The target is an MPN domain-containing protein from Rhodospirillaceae.

Target sequence, possibly a single domain of the protein: MSALSKSSLAITLTATQRNLILAEAEAAYPDECCGLLVGRGGETRNVTVSRVVPAANVAPDDPGHSVRDRFEVDPQARFDLERELRAGPDAVIGHYHSHPDHPAEPSARDLAKAFEPSLIWLITGVMSGRAENLRAFRLADGGGGFDEVVLEIADHAIPVQSPDA

Starting minibinder sequence: MSLSGLSFERLKRILLRLADEILDLLARRGTPYPPSEVERYYDAGMAAVDDIEDGADDDDEEDAREDLMIAIRLMQLYREMIRRRRR

Folding the sequences together gives this model.
Amino acid sequence: MSALSKSSLAITLTATQRNLILAEAEAAYPDECCGLLVGRGGETRNVTVSRVVPAANVAPDDPGHSVRDRFEVDPQARFDLERELRAGPDAVIGHYHSHPDHPAEPSARDLAKAFEPSLIWLITGVMSGRAENLRAFRLADGGGGFDEVVLEIADHAIPVQSPDA
Amino acid sequence: MSLSGLSFERLKRILLRLADEILDLLARRGTPYPPSEVERYYDAGMAAVDDIEDGADDDDEEDAREDLMIAIRLMQLYREMIRRRRR
Repeated sequence: MSALSKSSLAITLTATQRNLILAEAEAAYPDECCGLLVGRGGETRNVTVSRVVPAANVAPDDPGHSVRDRFEVDPQARFDLERELRAGPDAVIGHYHSHPDHPAEPSARDLAKAFEPSLIWLITGVMSGRAENLRAFRLADGGGGFDEVVLEIADHAIPVQSPDA
Repeated sequence: MSLSGLSFERLKRILLRLADEILDLLARRGTPYPPSEVERYYDAGMAAVDDIEDGADDDDEEDAREDLMIAIRLMQLYREMIRRRRR
């Protein structure tokens, strides 16, 4: 184990989960997509995603004021998921969104709205309709910025049904 | 005390006090508007209050009560973030 893995927060997805997020981001282009991440380990340095849950982006579309490149997960989707998960070991551990024609990194607007320090943010940039990378972030202590989180892609053990390579 | 042990009337009071406290904290910082997600969490909580007060059946009332508690939890997290931001 490297010294970085011992001290760093990491989030793990399967290749299938990552590709689902990227495909959704490309399909929504030029609009932003978003969704929720369900998993385990939110209190530890090793978070594992068990489900990617696409959600409606309900950010306000107010002419003259709403061109802010924002996302807003439909709160009903969050509430439905919280109810579903209350009896089991999984929790909402993060969310994801896309940045049409902008880099895969948090914007100033992402920082201004961030308030849940335990959630991991997955962000992909969709450059000219193509989403090629996915990066992970978490609100820094004190809330003044984001720290990048190590993103790991698990081997095809679960829940991959077909080989890629 | 967990929210699940509180009466509906106590949960309603908590939501309303929490909204007032958040607005007061924002006003003291010169930022009178919460993020739209926080407004939607408050709105979802009040919709749950309305459902319970309008006589939802037992299953619908349990779901509304859960929504109310979720809204309270998320707004509490937001309040703590405002409090921790010194600027």

Nothing here is measured in a laboratory: both the structures and the effect of each substitution are computational predictions.

## Variant 1: Glu66Trp and Leu74Tyr

Glu66Trp and Leu74Tyr, in binder helix 3, leave the modelled interface about level with the starting design, which remains the reference (the best design so far). Trp66 keeps the glutamate's contacts with target Arg83 and Arg86 and adds a hydrogen bond to the Glu82 backbone. Where Leu74 only grazes the target, Tyr74 hydrogen-bonds to its Arg78 and Glu82. The added contacts bring no net gain.

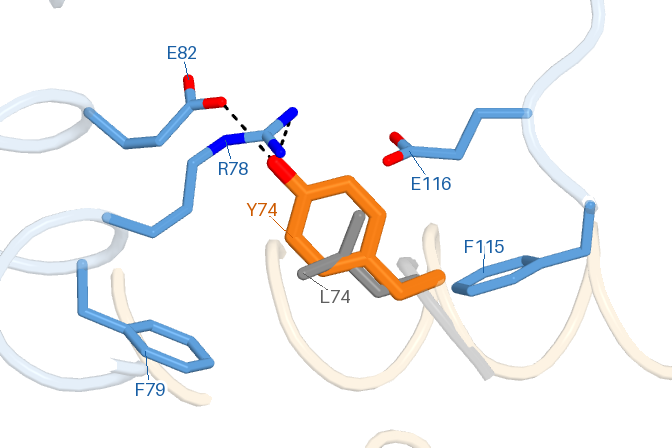
Leu74Tyr is shown with the old side chain in gray, the new one in orange, and target Arg78, Phe79, Glu82, Phe115 and Glu116 in blue. The close-ups each come from a single predicted structure, whose polar contacts are dashed; only those that persist from model to model count as bonds in the text.

## Variant 2: Ala44Asn

Ala44Asn, in helix 2, is expected to enhance affinity, and this variant becomes the reference. Like alanine, asparagine rests against target Phe79, but its amide also hydrogen-bonds to target Gln76, a plausible source of the gain. The pose shifts as well: binder Leu74 settles against Phe79, and binder Arg40 loses its salt bridge to target Glu72.

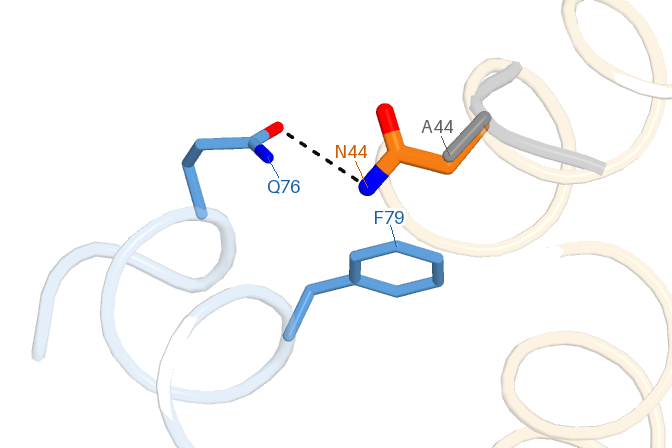
Ala44Asn is shown beside target Gln76 and Phe79, with the old binder laid onto the new pose.

## Variant 3: Tyr41Phe

With Tyr41Phe in helix 2, the modelled interface deteriorates, so tyrosine stays. Tyr41 touches target Pro75 and Phe79, whereas phenylalanine keeps only Pro75, and binder Leu74 loses contact with target Glu82. The hydroxyl makes no evident hydrogen bond to the target, so its influence may be indirect.

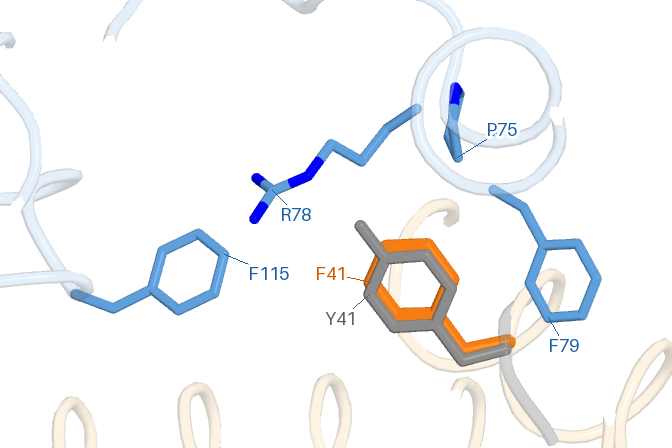
Tyr41Phe appears with target Pro75, Arg78, Phe79 and Phe115.

## Variant 4: Met81Gln

Met81Gln, in helix 3, is computed to be neutral and is not retained. Both side chains lie against target Phe115, and glutamine adds a hydrogen bond to the backbone of target Ala114. That bond may only repay the cost of removing water from the amide.

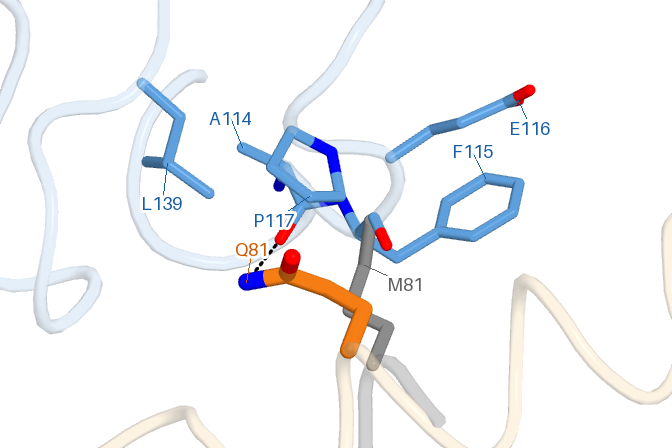
Met81Gln is drawn with target residues including Ala114 and Phe115.

## Variant 5: Arg40Thr

The modelled interface improves with Arg40Thr, in helix 2, which joins Ala44Asn in the reference. Arginine and threonine both contact target Pro75 and Gln76, so the contacts do not explain the gain. Possibly a long, flexible arginine that no longer forms a salt bridge is costlier to hold in place than a compact threonine.

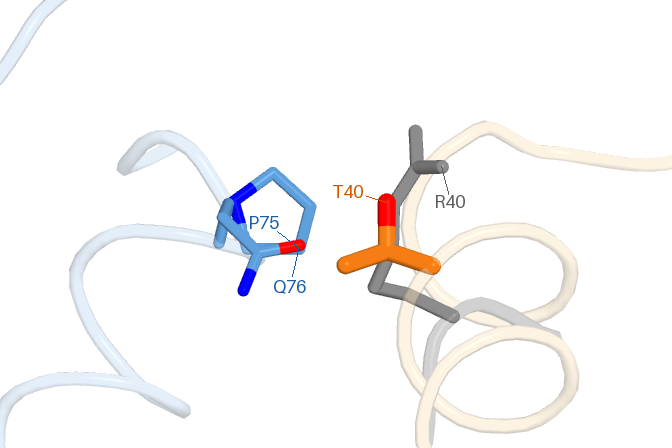
Arg40Thr is shown next to target Pro75 and Gln76.

## Variant 6: Asn44Leu

Asn44Leu is expected to reduce affinity and is discarded. Leucine preserves the contact with target Phe79 but cannot hydrogen-bond to Gln76, and binder Thr40, a helical turn away, also loses touch with that glutamine. As with alanine, hydrophobic contact alone appears less suited to this site than an amide.

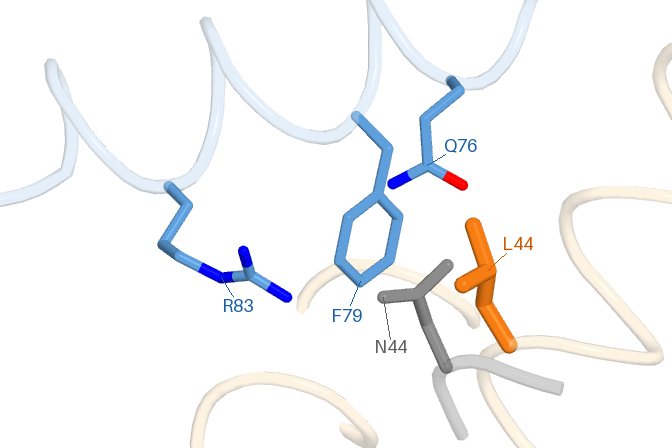
Asn44Leu appears with target Gln76, Phe79 and Arg83.

## Variant 7: Leu16Phe and Glu21Asp

Together, Leu16Phe and Glu21Asp leave predicted affinity essentially unchanged, and the reference stands. Both lie in helix 1 and have no stable contact with the target before or after substitution, which probably accounts for the tolerance.

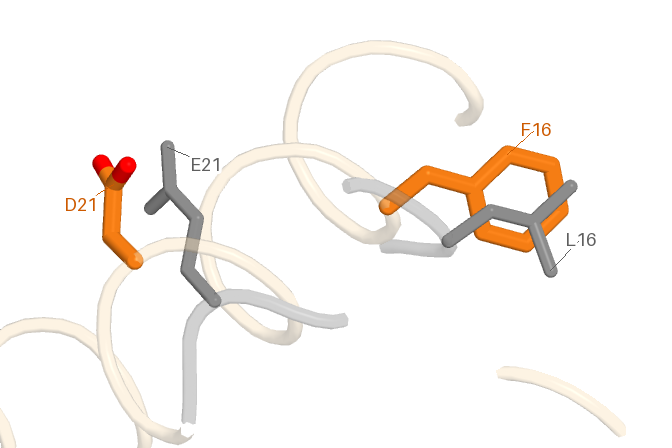
Leu16Phe and Glu21Asp are shown with no target residue close enough to draw.

## Variant 8: Asn44Thr and Met81Leu

The combination of Asn44Thr and Met81Leu is computed to be strongly unfavorable, and neither is kept. Thr44 still touches target Phe79 but lacks the hydrogen bond to Gln76, perhaps because its hydroxyl has a shorter reach. Leu81 retains methionine's contact with target Phe115 and adds Lys113. The lost bond fits the other results at position 44, but the penalty cannot be assigned to either substitution alone.

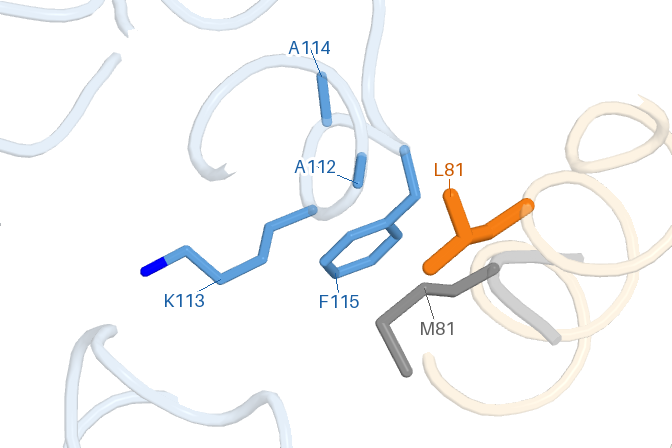
Met81Leu is drawn with target Ala112, Lys113, Ala114 and Phe115.

## Variant 9: Asp67Met

The modelled interface deteriorates with Asp67Met, in helix 3, so the reference keeps aspartate. Asp67 lies against target Phe79 and forms a salt bridge with Arg83. Methionine touches both but is uncharged, suggesting that nonpolar contact cannot replace this ion pair.

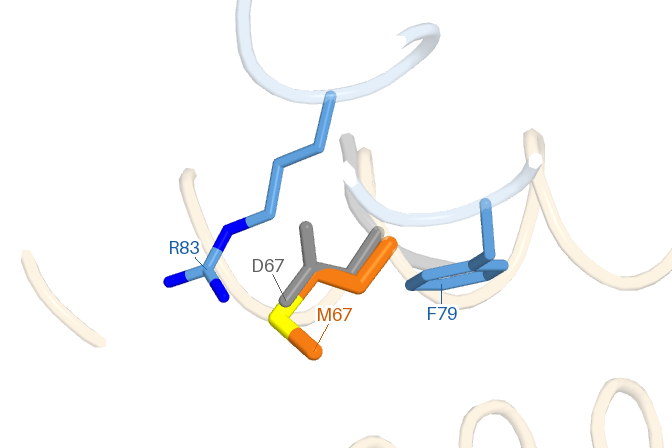
Asp67Met is shown beside target Phe79 and Arg83.

## Variant 10: Pro34Ala and Ile82Leu

Pro34Ala, in a loop, and Ile82Leu, in helix 3, are computed to be neutral as a pair and are not carried forward. Neither position steadily engages the target in the reference or the variant.

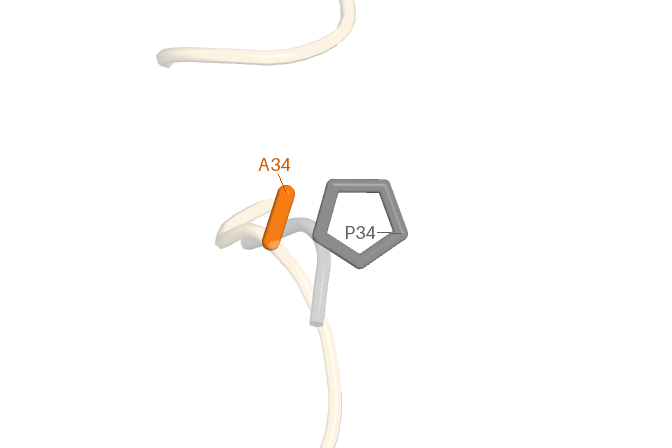
Pro34Ala is shown with the old binder laid onto the new pose and no target residue near enough to draw.

## Variant 11: Tyr41Phe with Thr40

Applied to the reference that now carries Thr40, Tyr41Phe is expected to leave affinity about the same and is not adopted. The ring again keeps target Pro75 and loses Phe79, so that loss alone cannot explain the penalty in variant 3. The value of tyrosine seems to depend on its surroundings, including the neighboring residue 40.

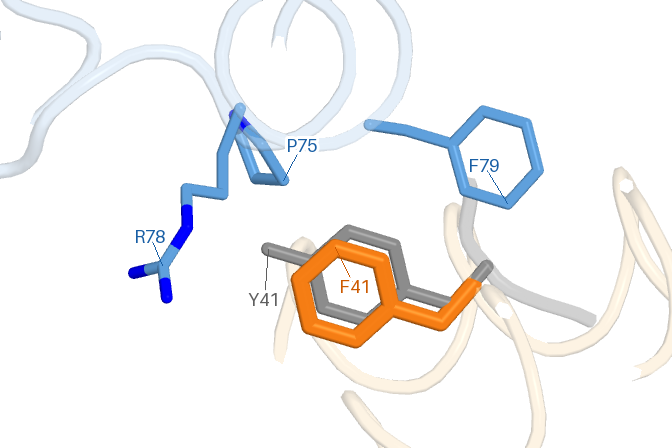
Tyr41Phe appears with target Pro75, Arg78 and Phe79.

## Variant 12: Glu37Thr

Glu37Thr, in helix 2, makes little difference to the modelled interface, and the reference is unchanged. Threonine keeps the contact with target Pro75 and hydrogen-bonds to target Glu72, where glutamate brings two negative charges close together. The contacts do not explain why this apparently better pairing yields no gain.

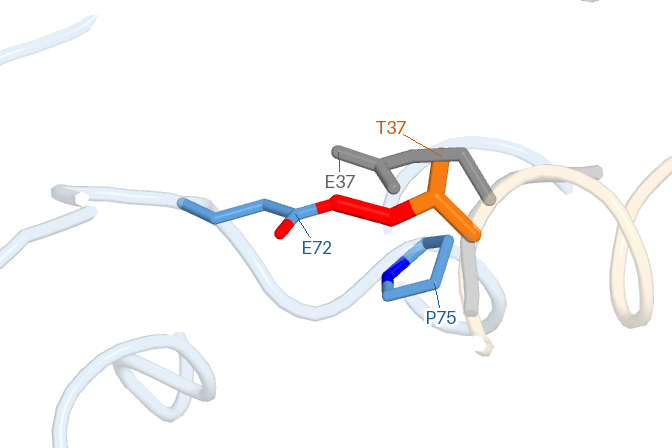
Glu37Thr is drawn with target Glu72 and Pro75.

## Variant 13: Tyr33His

No appreciable change in affinity is expected from Tyr33His, which is set aside. Neither ring at this loop position makes lasting contact with the target.

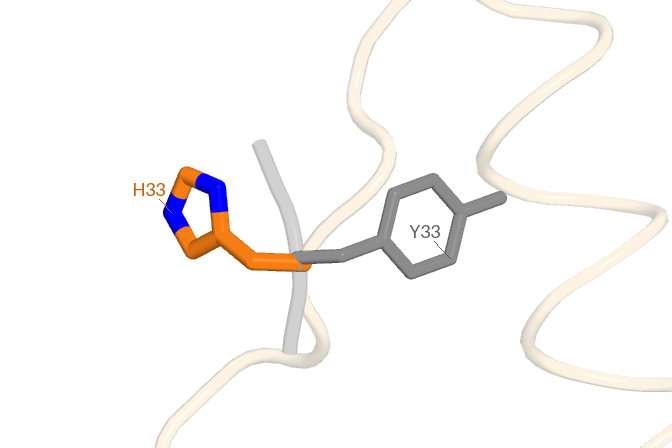
Tyr33His is shown with the old binder laid onto the new pose and no target residue within drawing range.

## Variant 14: Asp67Glu

Asp67Glu is computed to be unfavorable and is dropped. Glutamate preserves both the contact with target Phe79 and the salt bridge to Arg83. Although some contacts form elsewhere, binder Asp63 loses its salt bridge to target Arg86, and binder Tyr41 parts from Phe79. The extra methylene may disturb the surrounding fit, implying that length matters here as well as charge.

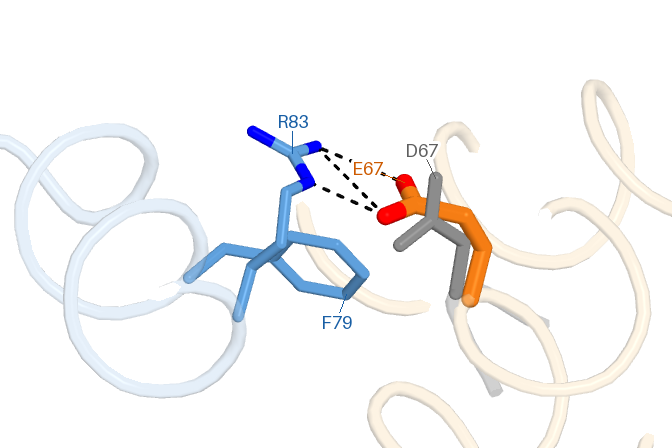
Asp67Glu is shown next to target Phe79 and Arg83.

## Variant 15: Arg10Glu and Leu77Pro

With Arg10Glu in helix 1 and Leu77Pro in helix 3, the modelled interface improves greatly, and both enter the reference. Position 10 has no stable target contact in either form. Leu77 touches target Phe115 and Glu116, whereas Pro77 keeps only Glu116. The pose shifts, bringing binder Pro35 and Tyr78 against Phe115 and moving binder Tyr41 from target Phe79 to Arg78. Proline often bends a helix and might let the binder close around Phe115, but its effect is not separated from that of the charge reversal.

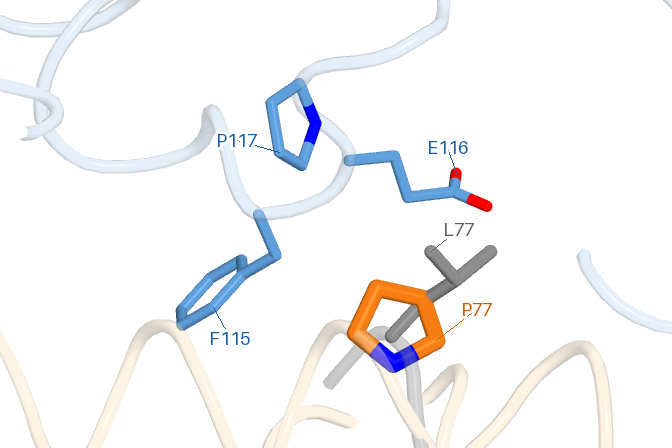
Leu77Pro is shown with target Phe115, Glu116 and Pro117, the old binder laid onto the new pose.

## Variant 16: Ala71Glu and Arg85Lys

Ala71Glu, in helix 3, and Arg85Lys, in the terminal loop, are together expected to reduce affinity sharply and are rejected. The variant cannot be placed reliably on the target, so its contacts are unknown. In the reference, Ala71 just brushes target Phe79, and Arg85 hydrogen-bonds to the backbone of target Leu111 and Ala114. A carboxylate may be poorly tolerated beside the aromatic ring, or lysine may fail to span the carbonyls that arginine's broad guanidinium reaches, or both.

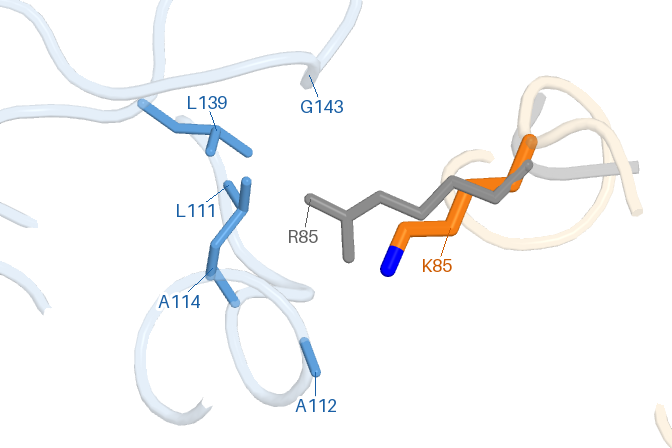
Arg85Lys is shown with target residues including Leu111, Ala114 and Gly143, the variant laid onto the earlier design's pose.

## Variant 17: Ser36Glu

Ser36Glu, in helix 2, is computed to be neutral, and serine is retained. A hydrogen bond to target Glu72 gives way to a close approach of like charges. As with Glu37Thr, pairing with Glu72 seems to matter little.

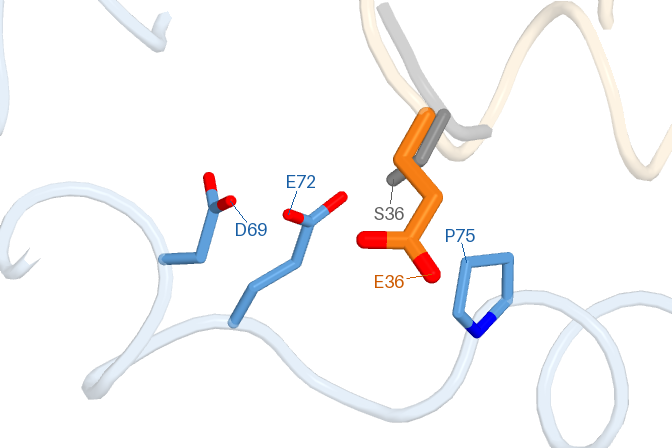
Ser36Glu appears with target Asp69, Glu72 and Pro75.

## The final design and the target's preferences

The best design overall is variant 15, carrying Arg10Glu, Arg40Thr, Ala44Asn and Leu77Pro. Its interface is modelled with confidence and improves greatly on that of the starting design.

Final sequence: MSLSGLSFEELKRILLRLADEILDLLARRGTPYPPSEVETYYDNGMAAVDDIEDGADDDDEEDAREDLMIAIRLMQPYREMIRRRRR

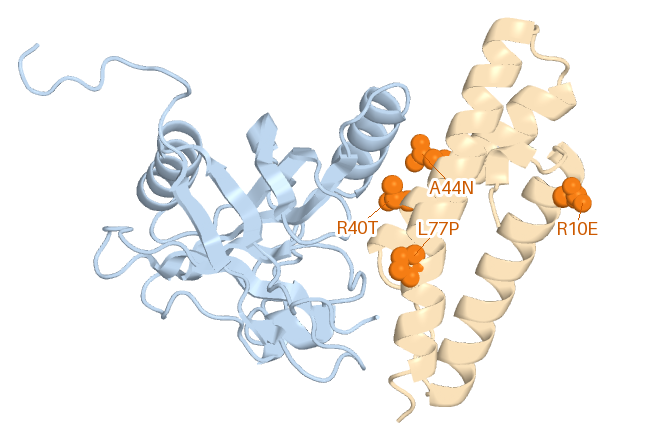
The final complex is shown with the target in pale blue, the binder in pale orange, and side chains that differ from the start as orange spheres.

The predictions favor a binder that covers two target phenylalanines with largely nonpolar side chains: Ile70 and Leu74 on Phe79, and Pro35, Tyr78, Met81 and Ile82 on Phe115. The latter arrangement appears with Pro77 and Glu10, which are supported only as a pair. Around these patches, binder Asp63, Asp67 and Arg73 form salt bridges with target Arg86, Arg83 and Glu82, respectively, while binder Arg85 holds the target backbone.

Among individual binder positions, the predictions favor asparagine at 44 to reach target Gln76, the short acidic aspartate at 67, and threonine over arginine at 40, with tyrosine the safer choice at 41. They are largely indifferent to the added hydrogen bonds tried at 37, 66, 74 and 81. They disfavor a nonpolar residue at 44, a longer or uncharged one at 67, and the pairs Thr44 with Leu81 and Glu71 with Lys85.